Variants of a minibinder against Peptidase M4

The binder covers a surface of Peptidase M4, from Oceanospirillales, where an exposed beta strand runs beside short helices and their connecting loops. Hydrophobic side chains lie among many acidic ones. Nothing here comes from measurement: all structures and outcomes are computed.

Target sequence: MPYLVKTLLLSLVCFAVGANADPQDKVDPDSAAELVDKGLIVSLDQLLAQHSVLTRNRMLDLELEQSDGEFTYEIEVLHADGHVSEYEFDAVTGELLQEVFGE

Starting binder, 84 residues: RLRLRFRYLVPIEALERAIALGIEHVARGRPITRAAARRIVERVAREFGYSPEAIVEDLRQMARFASGDDRRVAFAFVRQLGPQ

Predicted structure:
């Protein structure tokens, strides 16, 4: 019963709009290009130019996240010795914020 | 919380090689036709040992974060060789 009431309320809120059908905010795939175009985040090609580690190793994964109004690039690379690192970059400046050595 | 995530099928170096070849092609005053796109992507696919389809899919993902000539060339490959 409580979960049915919540579901119905969400359905009623979305009269003709499904903008909140998923409780998690979705990143529109095209929104990254818009952020780059408006200069709100650095482009991937700029990030690669700033950090040779991203081009010297095998990039496995790229993630653009927004949290508390801040954008970060999170990138996994596979190093030549087989270990994986995850890098976090300030998406506005391209500055390396953190490297996490993964398993 | 917003998150956009891509897992690459091919090394980023292969994508950069394809883009560089496309940029050179356009710089010589030539459009990226389907035949030119196929030739370049198939060449890169052979050089790196991946399928042409994987390269096109990853170019599509990469283009969302690219700018300038990189984005323009990557989308040209996708337009010519992507799903019909």
């Amino acid at each position: 019963m409580p979960y049915l009431v919540k579901t119905l309320l969400l359905s009623l809120v979305c009269f003709a709009v499904g903008a909140n059908a998923d409780p998690q905010d979705k990143v529109d795939p095209d929104s990254a290009a818009e952020l780059v175009d408006k200069g709100l985040i650095v482009s991937l090609d700029q990030l690669l130019a700033q950090h040779s580690v991203l081009t010297r190793n095998r990039m496995l994964d790229l993630e653009l996240e927004q949290s508390d109004g801040e954008f970060t690039y999170e990138i996994e690379v596979l190093h030549a010795d087989g270990h994986v690192s995850e890098y976090e970059f300030d998406a506005v400046t391209g500055e390396l914020l953190q490297e996490v050595f993964g398993e | 919380r917003l998150r956009l995530r891509f897992r690459y099928l091919v090394p980023i170096e292969a994508l950069e090689r394809a883009i560089a070849l496309g940029i050179e092609h356009v710089a010589r005053g030539r459009p990226i036709t389907r035949a030119a796109a196929r030739r370049i992507v198939e060449r890169v696919a052979r050089e790196f040992g991946y399928s042409p389809e994987a390269i096109v899919e990853d170019l599509r993902q990469m283009a969302r974060f690219a700018s300038g000539d990189d984005r323009r060339v990557a989308f040209a490959f996708v337009r010519q060789l992507g799903p019909q």

Each step mutates the reference, meaning the best design so far, and is ranked against it. The first reference is the starting binder, which cannot be placed on the target with confidence.

Step 1. A66L changes a binder loop and F75R changes helix 4. With no reliable starting pose, the old residues have no contacts to describe. When both mutations are applied, contact with the target should strengthen greatly, and this variant becomes the reference. L66 rests against target D45, while R75 only grazes target A33. Added packing and a positive charge near an acidic surface may both help, but their contributions are not separated.

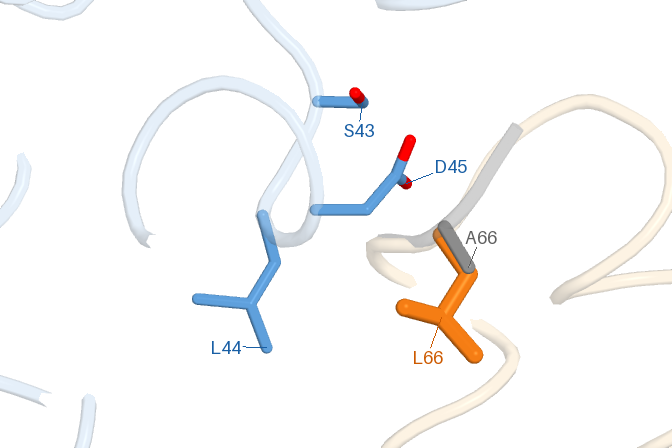
A66L with target S43, L44 and D45, showing the old side chain in gray, the new one in orange and target residues in blue. In every panel, a dashed line is a polar contact in that particular model; a bond that most other predictions lack is treated as absent in the text.

Step 2. R75M replaces the helix 4 arginine that grazes target A33. If it is made, the binder is predicted to bind worse, so R75 stays. M75 finds no lasting partner, and binder Y8 stops packing against target L60. Losing positive charge may matter in this reference, though the arginine's slight contact explains little.

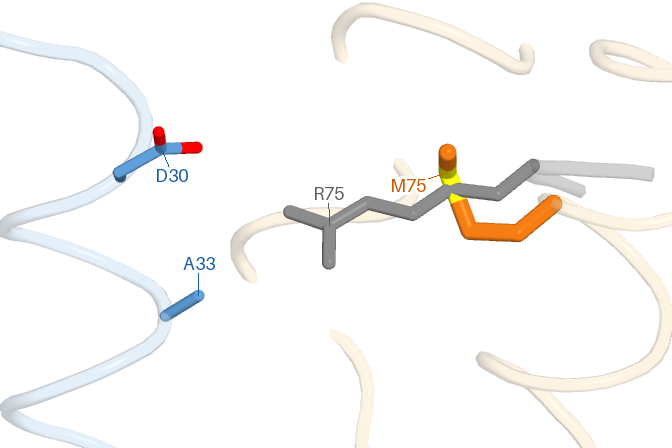
R75M with target D30 and A33.

Step 3. V10Q alters a loop valine in light contact with target R58. The predicted annotation for the binder is that V10Q makes it bind far worse, and the mutation is dropped. The variant has no dependable pose. So faint a contact hardly explains this; perhaps the compact, branched valine helps shape the loop.

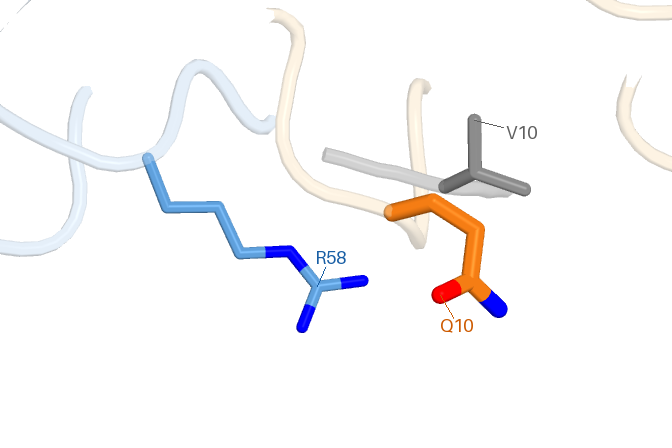
V10Q laid onto the reference pose, with target R58.

Step 4. R7V and Y8R change neighboring loop residues. R7 forms salt bridges with target D61 and E76, while Y8 lies against target M59 and L60 and shares a backbone hydrogen bond with L60. As for this pair, the modelled binder holds far more loosely, and the reference stands. V7 only brushes D61, and R8 contacts M59 and bonds to its backbone. Binder L4 gains target D30, but binder P11 leaves target R58. The lost salt bridges are a plausible cost, although neither mutation is tested alone.

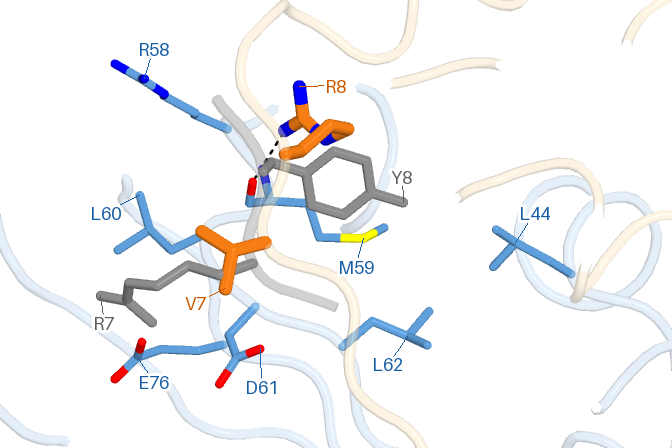
Y8R and R7V with target residues including M59, L60, D61 and E76.

Step 5. F6L changes a strand 1 residue whose backbone pairs with that of target L62. Placed in the reference, it seems unfavorable to predicted binding and is not kept. The pose shifts and L6 has no stable contact. Binder L2 loses its backbone bond to target Q66, and binder L4 leaves target S31 and A32, although binder R1 gains target E63 and E65. The aromatic ring may help seat the whole strand.

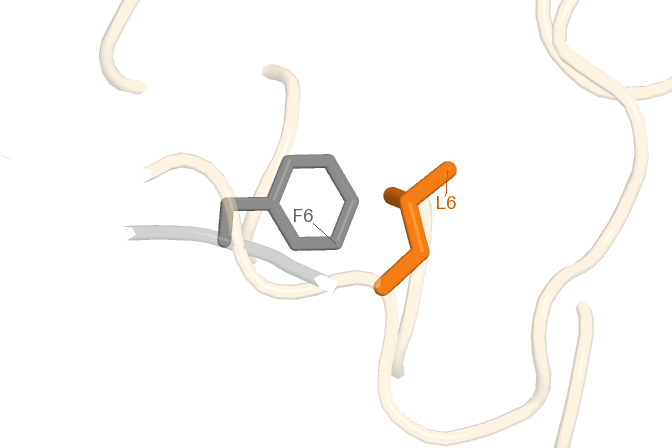
F6L with the old binder laid onto the new pose and no target residue close enough to draw.

Step 6. Q61R and F65L both fall in helix 3. Q61 has no regular target partner, whereas F65 nestles among target A32, L44, L62 and L64 and shares a backbone bond with L44. Their computed effect on binding is detrimental, so both are dropped. R61 also lacks a partner. L65 keeps L44 and L62 and reaches target Y73, but loses A32 and L64. Binder L4 also leaves target S31, and binder I12 leaves target M59. Leucine may fill this hydrophobic patch less well, though Q61R could contribute.

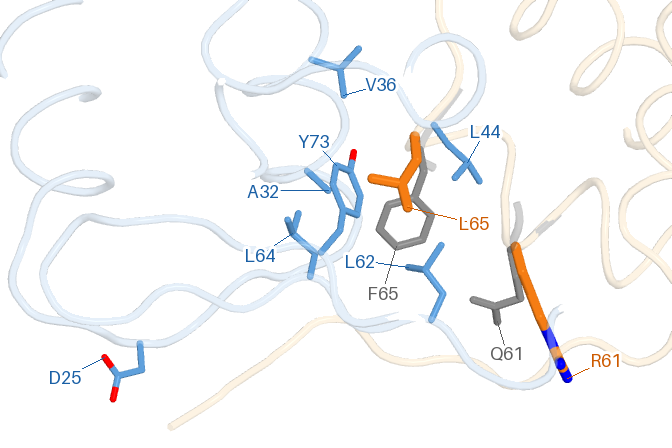
F65L and Q61R with target residues including A32, L44, L62, L64 and Y73.

Step 7. L4M is paired with F65Y, which changes the same nestled phenylalanine. L4, in strand 1, touches target S31, A32 and L64 and pairs with the L64 backbone. When these mutations are applied, contact with the target should weaken, so the reference is unchanged. Both backbone bonds survive. M4 packs against target V27 and A32, and Y65 against target A32, L44 and L62, but neither side chain covers L64. A flexible methionine, a polar hydroxyl or both may fit this patch poorly.

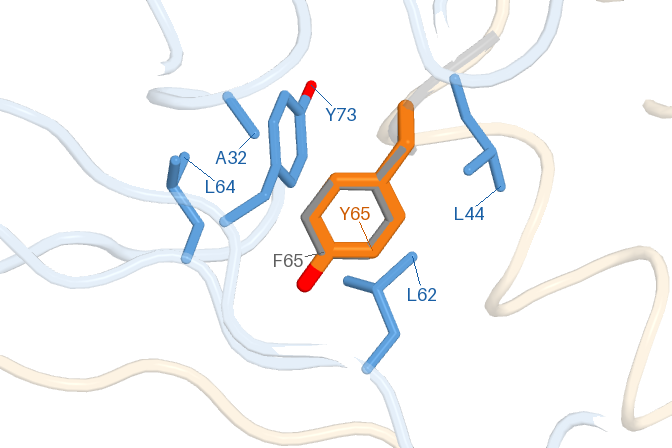
F65Y with target A32, L44, L62, L64 and Y73.

Step 8. V26E changes a helix 1 residue with no sustained target contact. If it is made, the binder is expected to bind about equally well, and V26 stays. E26 also has no partner, and a new salt bridge between binder R1 and target E65 brings no clear benefit. The position probably tolerates charge because it lies outside the interface.

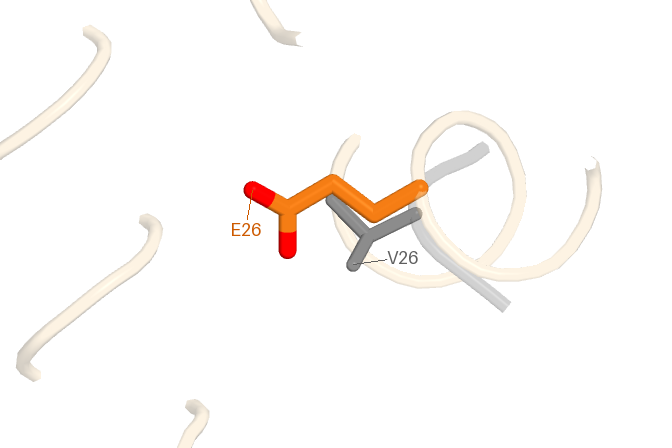
V26E, with no target residue near enough to draw.

Step 9. R3Y changes strand 1 and S67T the loop after helix 3. R3 lies along target E63 and forms a salt bridge with it. S67 hydrogen-bonds to target S43 and D45, also engaging D45 through its backbone. Together they are predicted to make the binder bind far worse, and neither is kept. No trustworthy pose remains. Tyrosine cannot replace the charge pairing, and threonine's extra methyl may disturb the serine's bonding geometry, so either could be responsible.

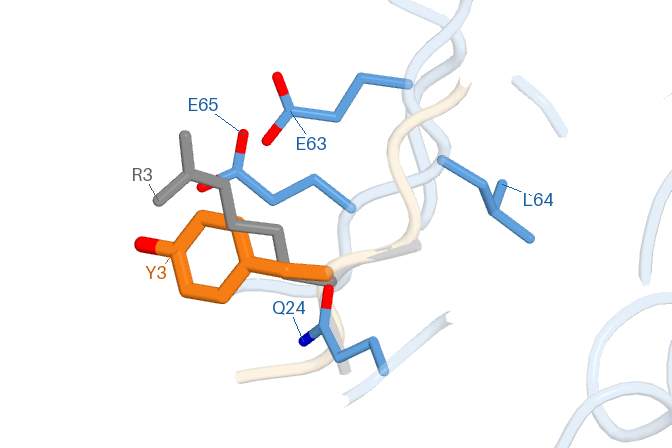
R3Y laid onto the reference pose, with target Q24, E63, L64 and E65.

Step 10. L4R replaces the strand 1 leucine that sits against target S31, A32 and L64. With L4R on this binder, the prediction is far looser binding, so L4 remains. The variant cannot be placed reliably. A long, charged side chain probably suits this snug, largely nonpolar spot badly, even on an acidic target.

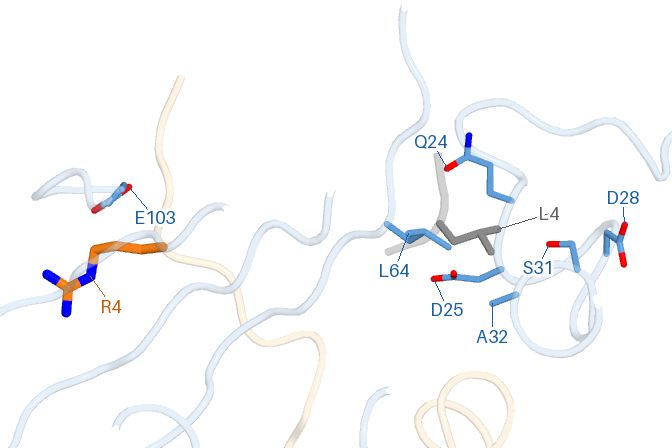
L4R laid onto the reference pose, with target residues including S31, A32 and L64.

Step 11. R1S changes the binder's first residue, which skims target Q66, and E16Q changes a helix 1 residue that skims target L48 and T55. In the reference, the pair seems highly favorable to predicted binding, and both mutations are carried forward. S1 and Q16 make the same faint contacts as before, so contacts do not explain the gain, and neither mutation can take the credit alone.

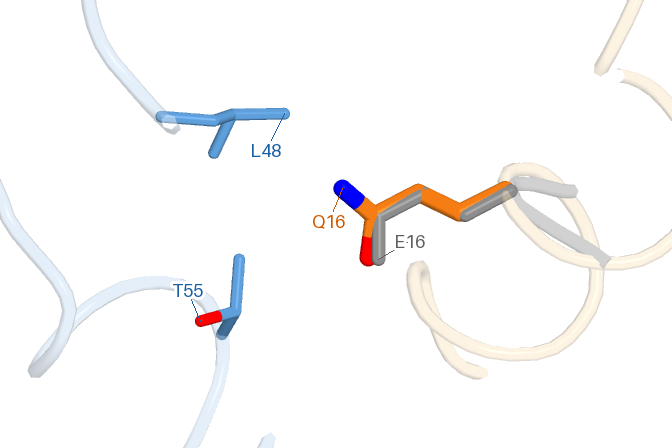
E16Q with target L48 and T55.

Step 12. Y8P replaces the loop tyrosine that lies against target M59 and L60 and bonds to the L60 backbone. Its modelled effect on binding is favorable, and it joins the reference. P8 keeps M59 but gives up L60; proline has no backbone NH to donate. Elsewhere, binder L2 now packs against target F71, binder F6 meets target L62, and the backbone of binder L9 bonds to target R58. Proline's rigidity may hold the loop in a shape that seats its neighbors better.

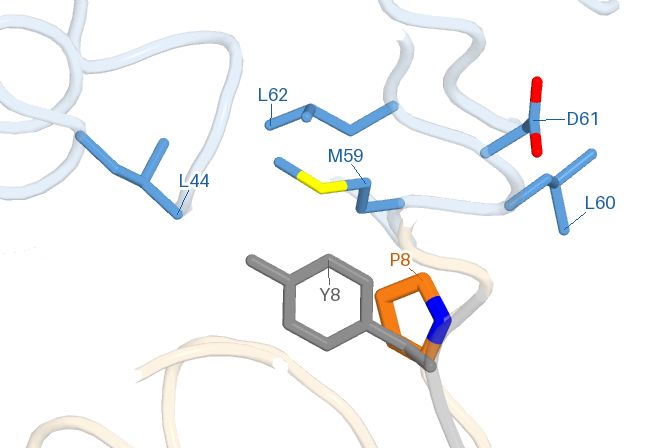
Y8P with target L44, M59, L60, D61 and L62.

Step 13. S1V changes the terminal serine that skims target Q66. When it is applied, contact with the target should persist about unchanged, and S1 stays. V1 touches Q66 just as lightly, which suggests that this chain end has little preference between the two small side chains.

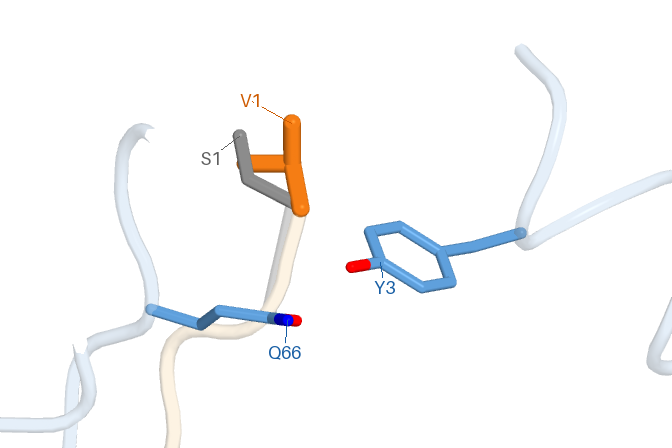
S1V with target Y3 and Q66.

Step 14. R75M is tried in the current reference, where this helix 4 arginine rests against target D22 and forms salt bridges with target D22 and D25. If it is made, the binder is predicted to bind about equally well, and R75 is retained. M75 has no persistent contact. These bridges may be exposed to water and worth little. The contrast with step 2 suggests that a mutation's cost depends on the rest of the design.

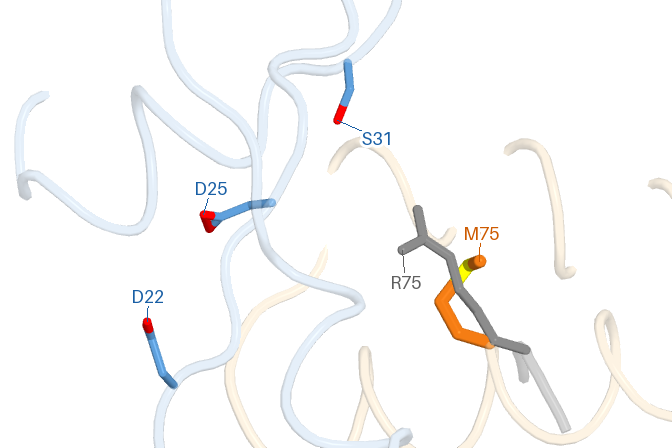
R75M with target D22, D25 and S31.

Step 15. V78I enlarges a helix 4 residue that has no regular contact with the target. By prediction, it makes the binder bind much as before, and the reference stands. I78 likewise lacks a partner, so this conservative change probably lies too far from the interface to matter.

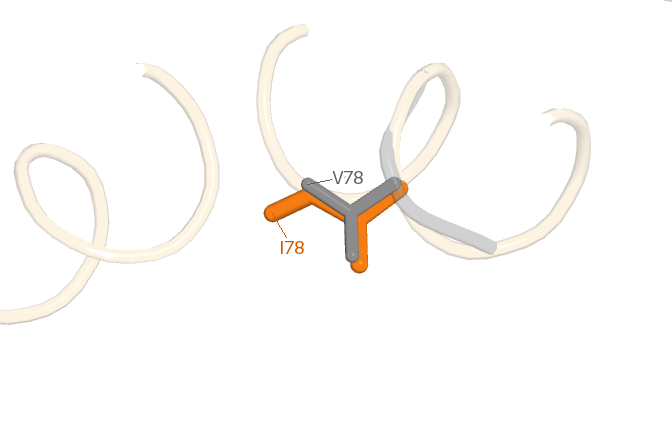
V78I, with no target residue close enough to show.

Step 16. L9A and S67T alter separate loops. L9 bonds through its backbone to target R58, and S67 bonds to target S43 and D45. As for this pair, the binder is expected to hold more loosely, and both are dropped. A9 preserves the backbone bond. T67 loses the serine's hydrogen bonds, instead touching target V36 and S43 and bonding to target D37. That rearrangement is a plausible cause, but removing the leucine side chain could also matter.

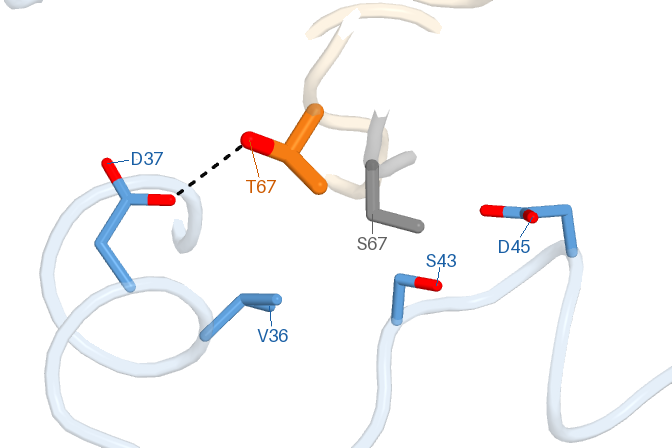
S67T with target V36, D37, S43 and D45.

Step 17. R5M replaces a strand 1 arginine that lies across target D61 and E63 and forms salt bridges with both. Placed in the reference, it seems largely inconsequential for predicted binding, and R5 stays. M5 still rests against E63, without the bridges. Binder R3 and R7 engage the same acids, which may make this charge dispensable.

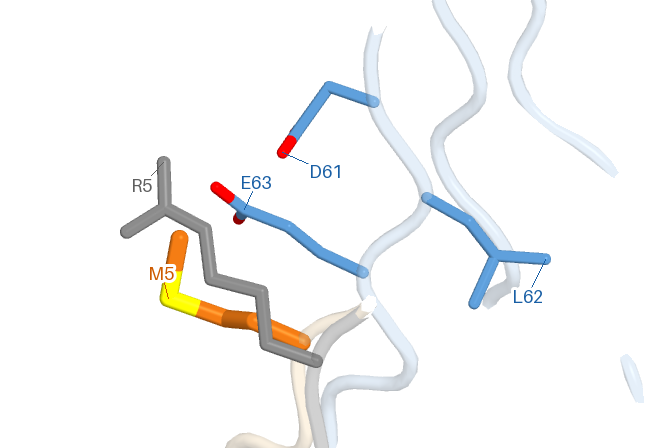
R5M with target D61, L62 and E63.

Step 18. F6I changes the strand 1 residue that packs and pairs with target L62, and S67R changes the loop serine bonded to target S43 and D45. Their computed effect on binding is strongly detrimental, and neither is kept. I6 holds the backbone bond but loses the packing. R67 touches target V36 and S43 without the serine's hydrogen bonds. Binder F65 gains target Y73, but binder L4 and R64 stop packing against target S31, and R64 loses its bond to the backbone of target D30. Either mutation, or both, may unsettle the fit.

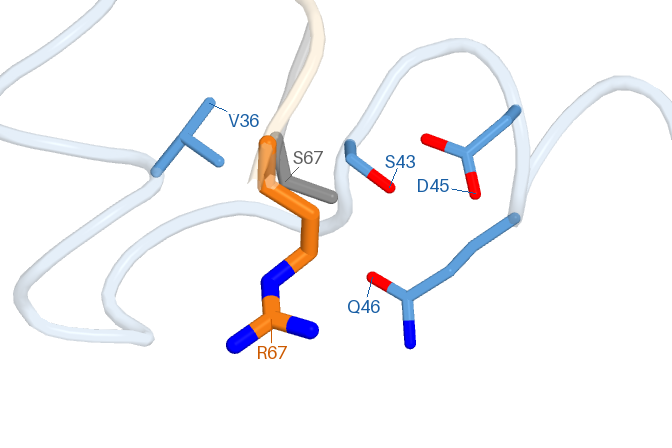
S67R with target V36, S43, D45 and Q46.

The best design overall is the variant from step 12, carrying R1S, Y8P, E16Q, A66L and F75R. It ranks far above the start, and its interface is predicted with confidence.

Final sequence: SLRLRFRPLVPIEALQRAIALGIEHVARGRPITRAAARRIVERVAREFGYSPEAIVEDLRQMARFLSGDDRRVARAFVRQLGPQ

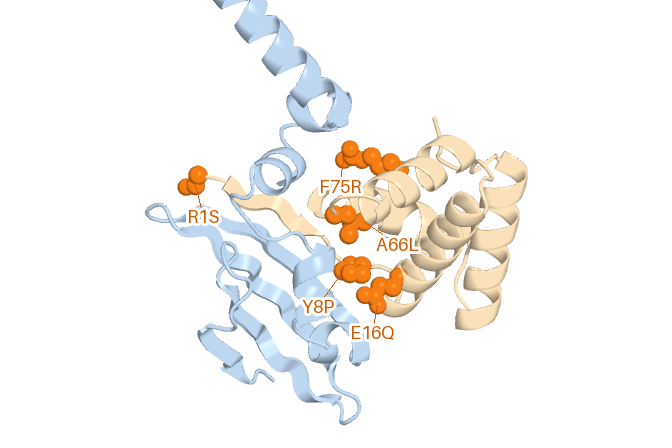
The whole final complex, with the target in pale blue, the binder in pale orange and side chains that differ from the start as orange spheres.

The predictions favor a binder that pairs a strand with the target's exposed strand and covers the hydrophobic patch beside it. Binder L2, L4 and F6 make backbone bonds to target Q66, L64 and L62, respectively, while binder F65 sits among target A32, L44, L62 and L64. Leucine is favored at binder position 4 and phenylalanine at 6 and 65, although the evidence for 65 comes from paired mutations. In the loop after the strand, proline at 8 and valine at 10 are preferred, probably for the shape they give it.

Around this core, the favored design places binder R3 and R7 against the target strand's acids, L66 against target D45, and a small serine at 67 that bonds to target S43 and D45. These preferences also rest on paired changes. Binder positions 1, 5, 26 and 78 tolerate the single substitutions tried, while the value of arginine at 75 depends on context. The predictions argue against arginine at 4, aliphatic replacements at 6, glutamine at 10 and, less certainly, leucine or tyrosine at 65, larger side chains at 67 and loss of the arginines at 3 and 7.